# Reading a nanobody interface with UPF0237 protein BWY41_01679

The surface this nanobody covers on UPF0237 protein BWY41_01679 is made mostly of β-strands, along with a loop and a stretch of helix. It mixes hydrophobic side chains with polar and charged ones.

Target sequence: MSINDIASSNFAEEQPAEQQDKVVITVVGKDRVGIIAAVTSLLAENQVNIEDITQKILNEYFTMILIGDLSHCAISLADLKKHLIQKGEEIGVQIFLQHTSVFQAMHRI

Starting nanobody sequence: QLQLVESGGGLVQAGGSMRLSCAASWNIFHYIMGWHRQAPGKQRELVARILVGITDYADSVKGRFTISRDNTKNTVYLQMNSLKVEDTAVYYCAASLSATDPEYWGQGTQVTVSS

The predicted pose of the binder on its target:
Amino acid sequence: MSINDIASSNFAEEQPAEQQDKVVITVVGKDRVGIIAAVTSLLAENQVNIEDITQKILNEYFTMILIGDLSHCAISLADLKKHLIQKGEEIGVQIFLQHTSVFQAMHRI
Amino acid sequence: QLQLVESGGGLVQAGGSMRLSCAASWNIFHYIMGWHRQAPGKQRELVARILVGITDYADSVKGRFTISRDNTKNTVYLQMNSLKVEDTAVYYCAASLSATDPEYWGQGTQVTVSS
């Protein structure tokens, strides 16, 4: 049952301005064991709050899209990206990252 | 205004080929992009999905259809080969950051396969 339809009105109460400092992280890999824990632990170590996680198996690949809140993150986006890419290399997955300010700017054309 | 615009549909003979395009007005890199179709009197069904470079297909189109994307043009394609009358439907482009239902849909493009 889709909670997105009716419960989506509740998301409108999460003022968009407070979500400007966010990141979209996409993880793709074949070995599913431990991927979520490794990525989420790194985010927690850097005080990145995870607001949404979506995961799916596409053609036997594990895929995951996370929305993270950078409001309390003490390291730069560049350093966070560097750490995530290094983690991906260690656990054999591809990790892609994009700051939501770029994401939101493209929505305003 | 976020938009998905399909093109390339039309009339084609069975056994023929057709390529659909879906142009997005925004950066779709992190989105699960998909093609769905709805034949008259039937429920809309997933045809193909792509995230980054990973593709997934409905059993009914495997080996005949290929989904691809050009991130520099924010465009997704559906190459349809060996078309059958049963492929006749309105084809919709869809985008989602969620594993559940897509958040954005195009207006659709009609594909009609004649015998």

Every structure and every effect on binding described here is computed, not measured. Each mutant is made from the template, meaning the best design so far. Residues are numbered sequentially along each chain, not by an antibody scheme, and all mutations are in the binder, whose three binding loops are CDR1, CDR2 and CDR3.

## 1. G53N and A99L

Is the predicted effect of G53N with A99L on affinity positive, negative, or null?

Positive, and this mutant becomes the template. The starting design cannot be placed reliably on the target, but now Leu99 in CDR3 rests against target Gln55 and Lys56, while Asn53 in CDR2 grazes target Val28 and Gln94. Leucine plausibly covers more of the strand than alanine can, although neither mutation is tested alone.

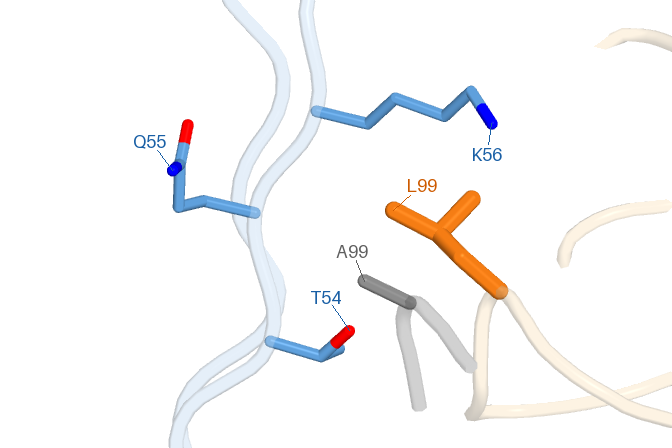
A99L beside target Thr54, Gln55 and Lys56, with the old side chain gray, the new one orange and target residues blue. These views use one predicted model apiece and draw its polar contacts as dashes; only those that persist from model to model count as bonds in the text.

## 2. V52Y and I54V

Is complex formation predicted to be favoured or disfavoured by V52Y with I54V?

Strongly disfavoured. In the template's CDR2, Val52 lies against target Val28 and Phe96, and Ile54 against target Val28, Leu58, Tyr61 and Thr63. The mutant has no dependable placement. Tyrosine may crowd the first site, valine may underfill the second, or both.

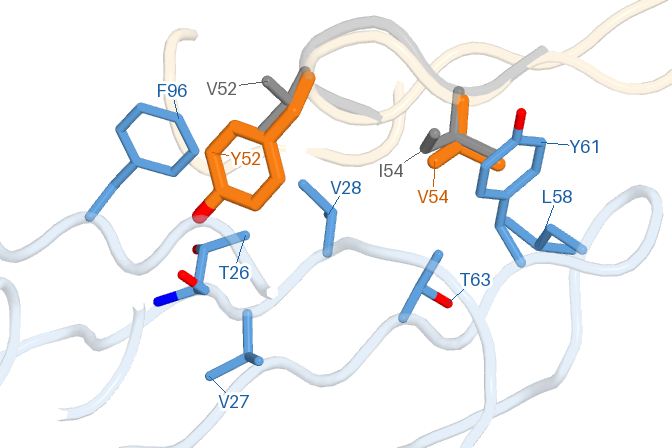
V52Y and I54V overlaid on the template's pose, near target Val28, Leu58, Tyr61 and Phe96.

## 3. V52Q and L99D

If we introduce V52Q and L99D, should we expect the binder to improve?

No, expect a steep decline. Val52 normally meets target Val28 and Phe96, and Leu99 meets target Gln55 and Lys56. With both made polar, the binding mode becomes uncertain. Aspartate could in principle pair with the lysine, but any such benefit seems outweighed by lost hydrophobic packing.

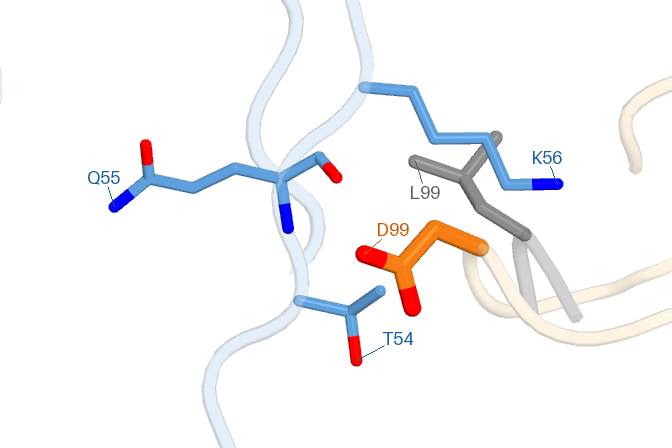
L99D beside target Thr54, Gln55 and Lys56.

## 4. H30L and L51D

Is the H30L and L51D mutant a predicted improvement over the template?

No, it is a large step backward, and its position on the target is unresolved. His30 in CDR1 nestles among target Val24, Phe96, Leu97 and Gln98 and hydrogen-bonds to target Thr26. Leu51 in CDR2 covers target Thr26, Val28, Thr63 and Ile65. Leucine cannot supply histidine's hydrogen bond, and aspartate brings charge to an uncharged patch, so either could be responsible.

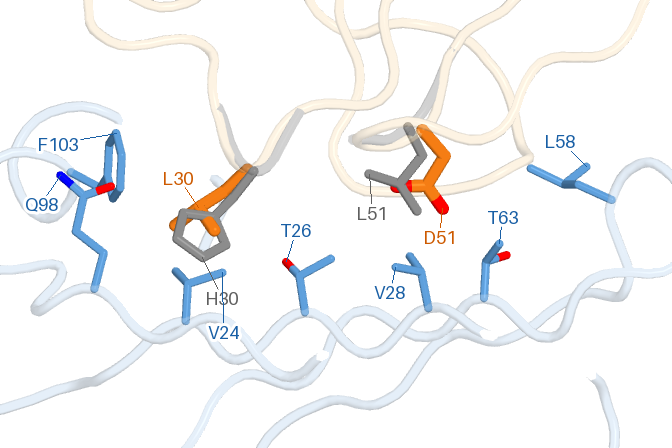
H30L and L51D overlaid on the template's pose, near target Val24, Thr26, Val28 and Thr63.

## 5. R49Y

Is the computed effect of R49Y on affinity positive, negative, or null?

Negative. Arg49 in CDR2 sits near target Lys56, so removing a positive charge might seem helpful. Yet the tyrosine mutant settles into no clear orientation, and the template's contacts do not explain why.

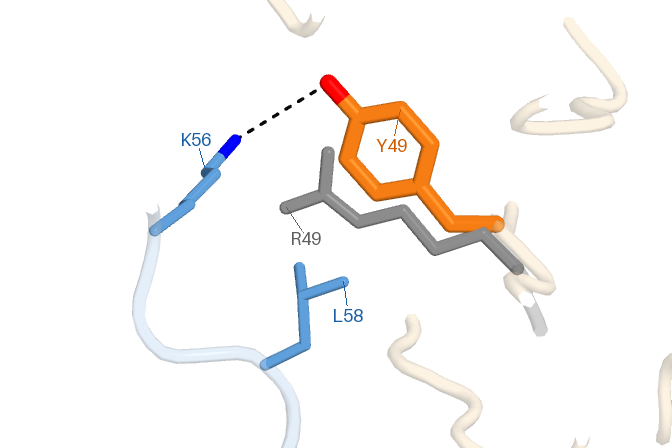
R49Y beside target Lys56 and Leu58.

## 6. H30M

Does H30M favour or disfavour formation of the modelled complex?

It strongly disfavours it, leaving no trustworthy pose. Methionine could offer hydrophobic surface to target Val24 and Phe96, but it lacks the flat ring and is a poor hydrogen-bond partner for target Thr26. This single mutation suggests that hydrophobicity alone is not enough here.

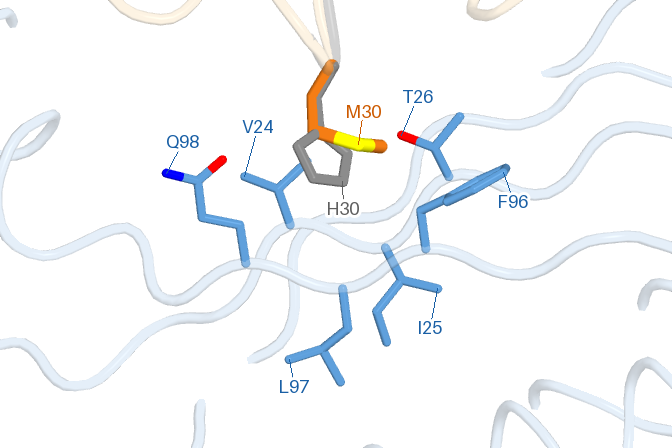
H30M overlaid on the template's pose, near target Val24, Thr26, Phe96 and Gln98.

## 7. H30Y and V52F

Should we expect H30Y with V52F to improve the binder?

No, expect a sharp decline, with no reliable model of the complex. His30 and Val52 both lean on target Phe96 in the template, and both replacements are larger. Crowding is a reasonable inference, as is loss of the hydrogen bond to target Thr26.

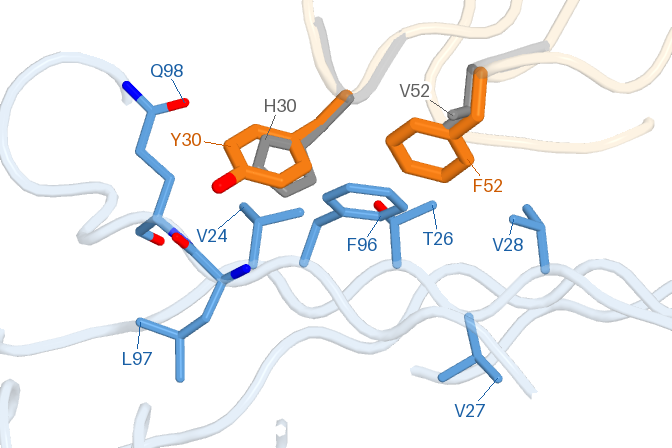
H30Y and V52F overlaid on the template's pose, near target Thr26, Val28 and Phe96.

## 8. V52Y and Y104H

Is the V52Y and Y104H mutant predicted to bind better than the template?

No, it falls far behind and cannot be placed with confidence. In the template, Tyr104 in CDR3 touches target Met106, and Val52 fits against target Val28 and Phe96. Both mutants carrying V52Y fare very poorly, which casts suspicion on bulk at position 52 without isolating it.

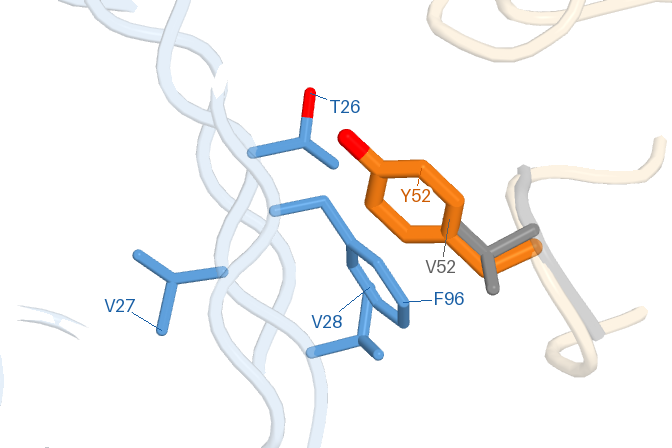
V52Y overlaid on the template's pose, near target Thr26, Val28 and Phe96.

## 9. H30N

Is the predicted effect of H30N on affinity positive, negative, or null?

Negative, though less severely than H30M. Asparagine keeps hydrogen-bonding groups that might suit target Thr26, but has no ring to lay against target Val24 and Phe96. The mutant's pose is uncertain, so this reading is tentative.

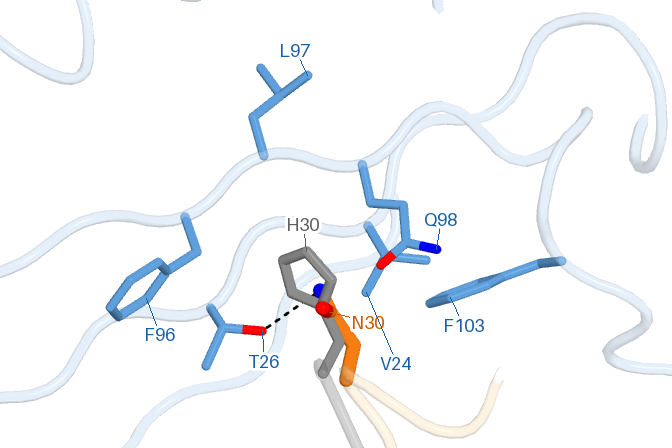
H30N among target Val24, Thr26, Phe96 and Gln98.

## 10. D56N

Is complex formation expected to be favoured or disfavoured by D56N?

Disfavoured, and the binding mode is no longer well defined. Asp56 in CDR2 only brushes target Leu58 and Asn59, so direct contacts explain little. Since asparagine is nearly the same size, the negative charge may be what matters.

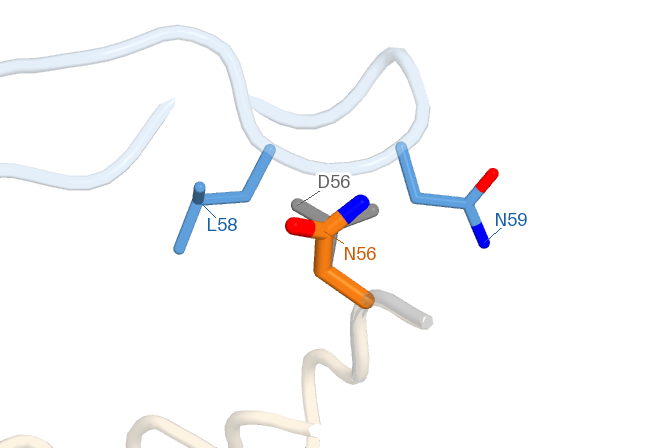
D56N overlaid on the template's pose, near target Leu58 and Asn59.

## 11. I54Y

If we introduce I54Y, should we expect better binding?

No, expect a large decline. Ile54 tucks among target Val28, Leu58, Tyr61 and Thr63, whereas the mutant finds no convincing fit. Tyrosine's long, rigid side chain is probably too much for a site that accommodates a branched aliphatic one.

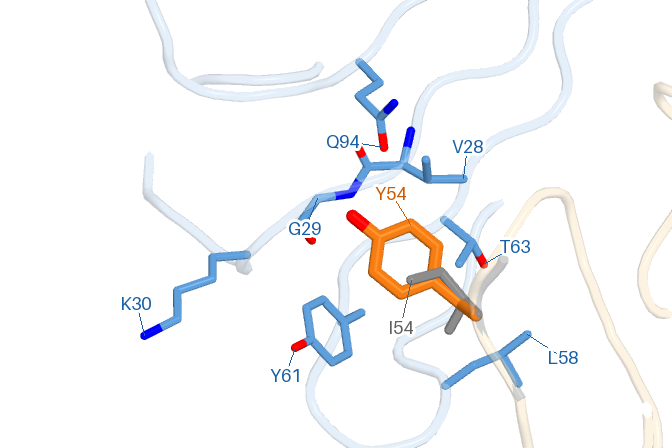
I54Y overlaid on the template's pose, near target Val28, Leu58, Tyr61 and Thr63.

## 12. I32E and Y104H

Is the I32E and Y104H mutant a predicted improvement over the template?

Yes, and both mutations are carried forward. In CDR1, Ile32's packing against target Ile65 gives way to a salt bridge from Glu32 to target Lys56. His104 makes no lasting contact, where tyrosine touches target Met106. Elsewhere, binder Asp56 settles against target Asn59, and binder Leu97 against target Ile65. Pairing a lysine that also lies near binder Arg49 is an attractive explanation, but I32E is never tested alone.

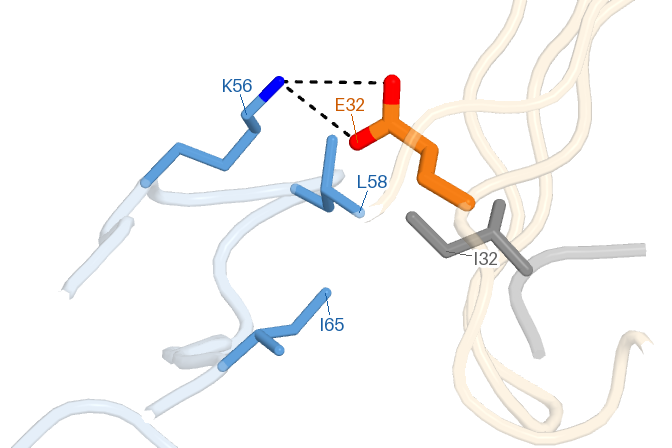
I32E beside target Lys56, Leu58 and Ile65.

## 13. S98L

Is the computed effect of S98L on affinity positive, negative, or null?

Positive, so Leu98 joins the template. Serine at this CDR3 position only skims target Asp52 and Thr54. Leucine presses against target Asp52, Ile65 and Ile67, and its backbone hydrogen-bonds to target Thr54. Covering the two isoleucines and adding that bond apparently outweigh the loss of binder Leu97's contact with target Ile65.

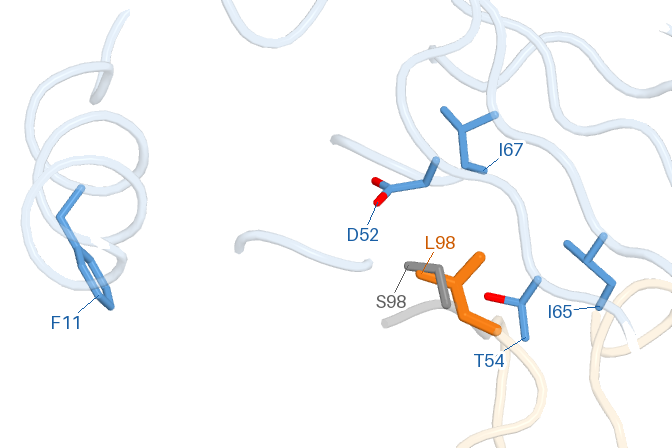
S98L beside target Asp52, Thr54, Ile65 and Ile67.

## 14. T55S and D56N

Do T55S and D56N favour or disfavour formation of the modelled complex?

They disfavour it. Ser55 in CDR2 preserves threonine's backbone hydrogen bond to target Asn59. Asn56 keeps aspartate's contact with target Leu58 but not with target Asn59, and binder Leu2 in the framework parts from target His107. D56N is the likelier cause, given its effect alone in mutant 10.

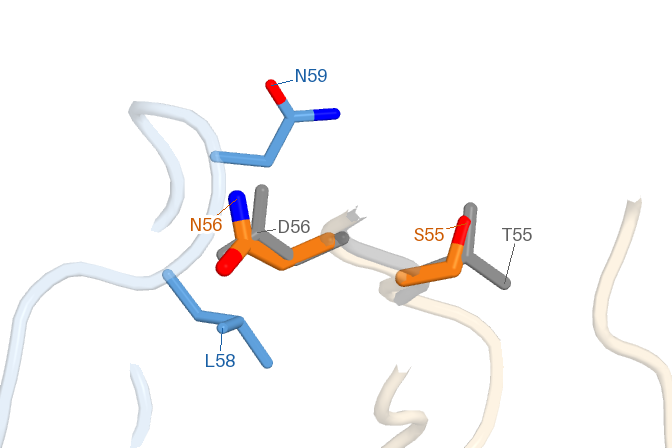
T55S and D56N beside target Leu58 and Asn59.

## 15. R49K and D56T

Should we expect the binder to improve with R49K and D56T?

No, expect a decline. Arg49 and Asp56 both rest on target Leu58, and Asp56 also on target Asn59, whereas Lys49 merely grazes the leucine and Thr56 the asparagine. Binder Glu32 loses its salt bridge, and binder Leu99 its contact with target Gln55. New packing of Leu51 on target Ile65 and a backbone hydrogen bond from Leu99 to target Lys56 seem insufficient to compensate.

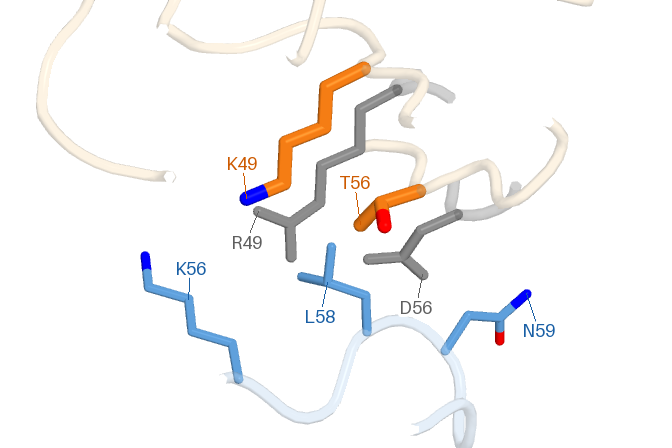
R49K and D56T beside target Lys56, Leu58 and Asn59.

## 16. E103D

Is the E103D mutant predicted to bind better than the template?

No, it is about on par, and the template stays. Neither acid at this CDR3 position holds a steady contact with the target, which probably explains the tolerance. Binder Leu2 loses touch with target His107 at no evident cost.

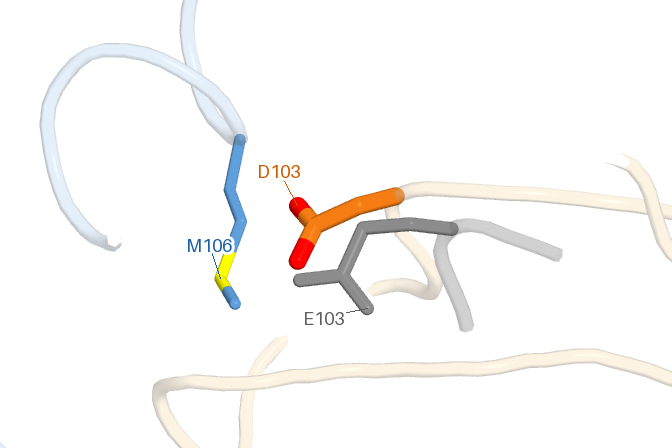
E103D shown with target Met106.

## 17. L98N and L99F

Is the predicted effect of L98N with L99F on affinity positive, negative, or null?

Strongly negative. Asn98 scarcely reaches target Thr54, giving up leucine's backbone hydrogen bond and its packing on target Asp52, Ile65 and Ile67. Phe99 retains contact with target Thr54, Gln55, Lys56 and Ile65, and adds target Thr63. This points toward L98N, although the mutations are not separated and other contacts shift, including the loss of binder Asp56's packing on target Asn59.

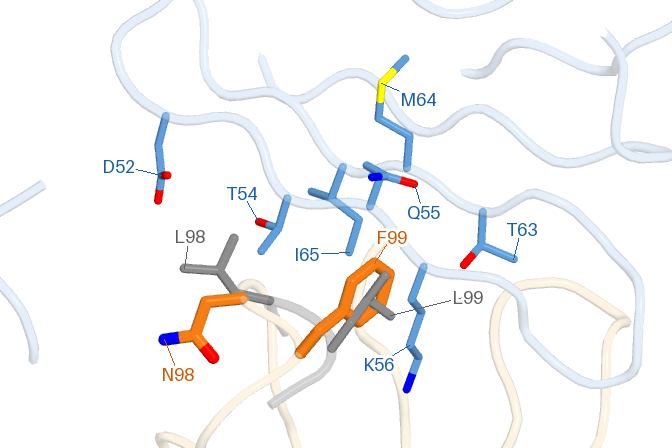
L98N and L99F beside target Asp52, Thr54, Lys56, Thr63 and Ile65.

## 18. H30Y and E32L

Is complex formation predicted to be favoured or disfavoured by H30Y with E32L?

Strongly disfavoured. Tyr30 forms new hydrogen bonds to target Leu97 and Gln98, but lacks histidine's bond to target Thr26 and its packing on target Phe96 and Leu97. Leu32 exchanges the salt bridge to target Lys56 for a glancing touch on target Leu58, from which binder Arg49 and Asp56 withdraw. Either mutation may be costly, and the new hydrogen bonds evidently do not make up the difference.

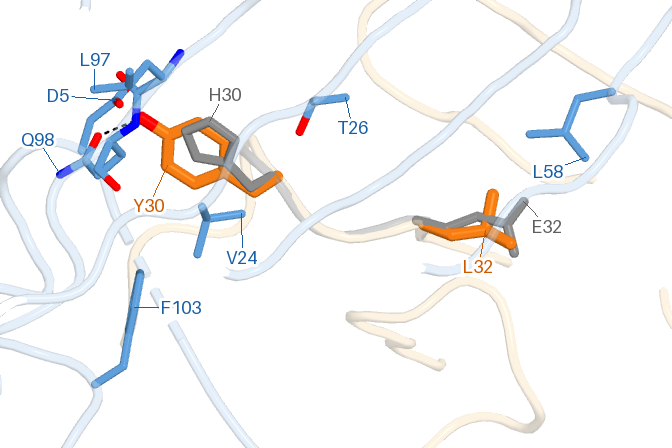
H30Y and E32L with the template overlaid on the mutant's pose, near target Val24, Thr26, Leu58 and Gln98.

## The best design and what the target wants

Mutant 13 is the best overall, carrying I32E, G53N, S98L, A99L and Y104H. Its predicted binding is far better than that of the starting design, and its interface is modelled with confidence.

Final sequence: QLQLVESGGGLVQAGGSMRLSCAASWNIFHYEMGWHRQAPGKQRELVARILVNITDYADSVKGRFTISRDNTKNTVYLQMNSLKVEDTAVYYCAASLLLTDPEHWGQGTQVTVSS

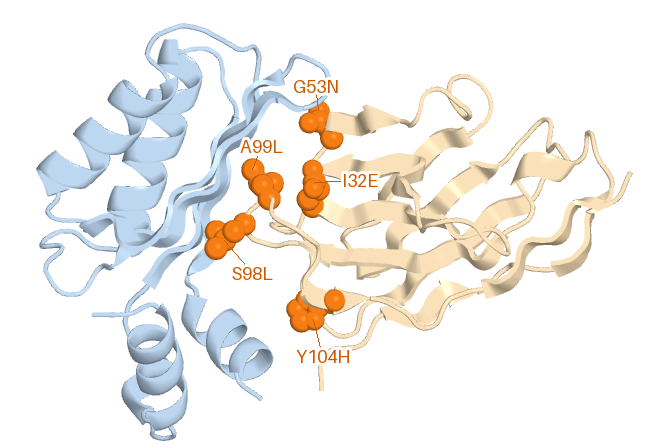
The whole final complex, with the target pale blue, the binder pale orange and side chains that differ from the start as orange spheres.

The predictions favour branched hydrophobic side chains across the target's strands. Binder Leu51, Val52 and Ile54 gather around target Val28, while Leu98 and Leu99 cover the region of target Thr54 and Ile65. Single mutations support Ile54 and Leu98; the evidence for the others comes from pairs. At the helix, binder Leu2, Trp26 and Tyr31 between them meet target Phe103, Met106 and His107, though none is varied here.

Among polar residues, the predictions favour histidine at binder position 30, combining packing with a hydrogen bond to target Thr26. They also favour aspartate at 56, arginine at 49 and, probably, glutamate at 32 opposite target Lys56. Binder position 103 accepts either acid. They argue against replacing His30 or putting tyrosine at 54 and, less directly, against aromatic bulk at 52 or polar side chains at 51, 52, 98 and 99.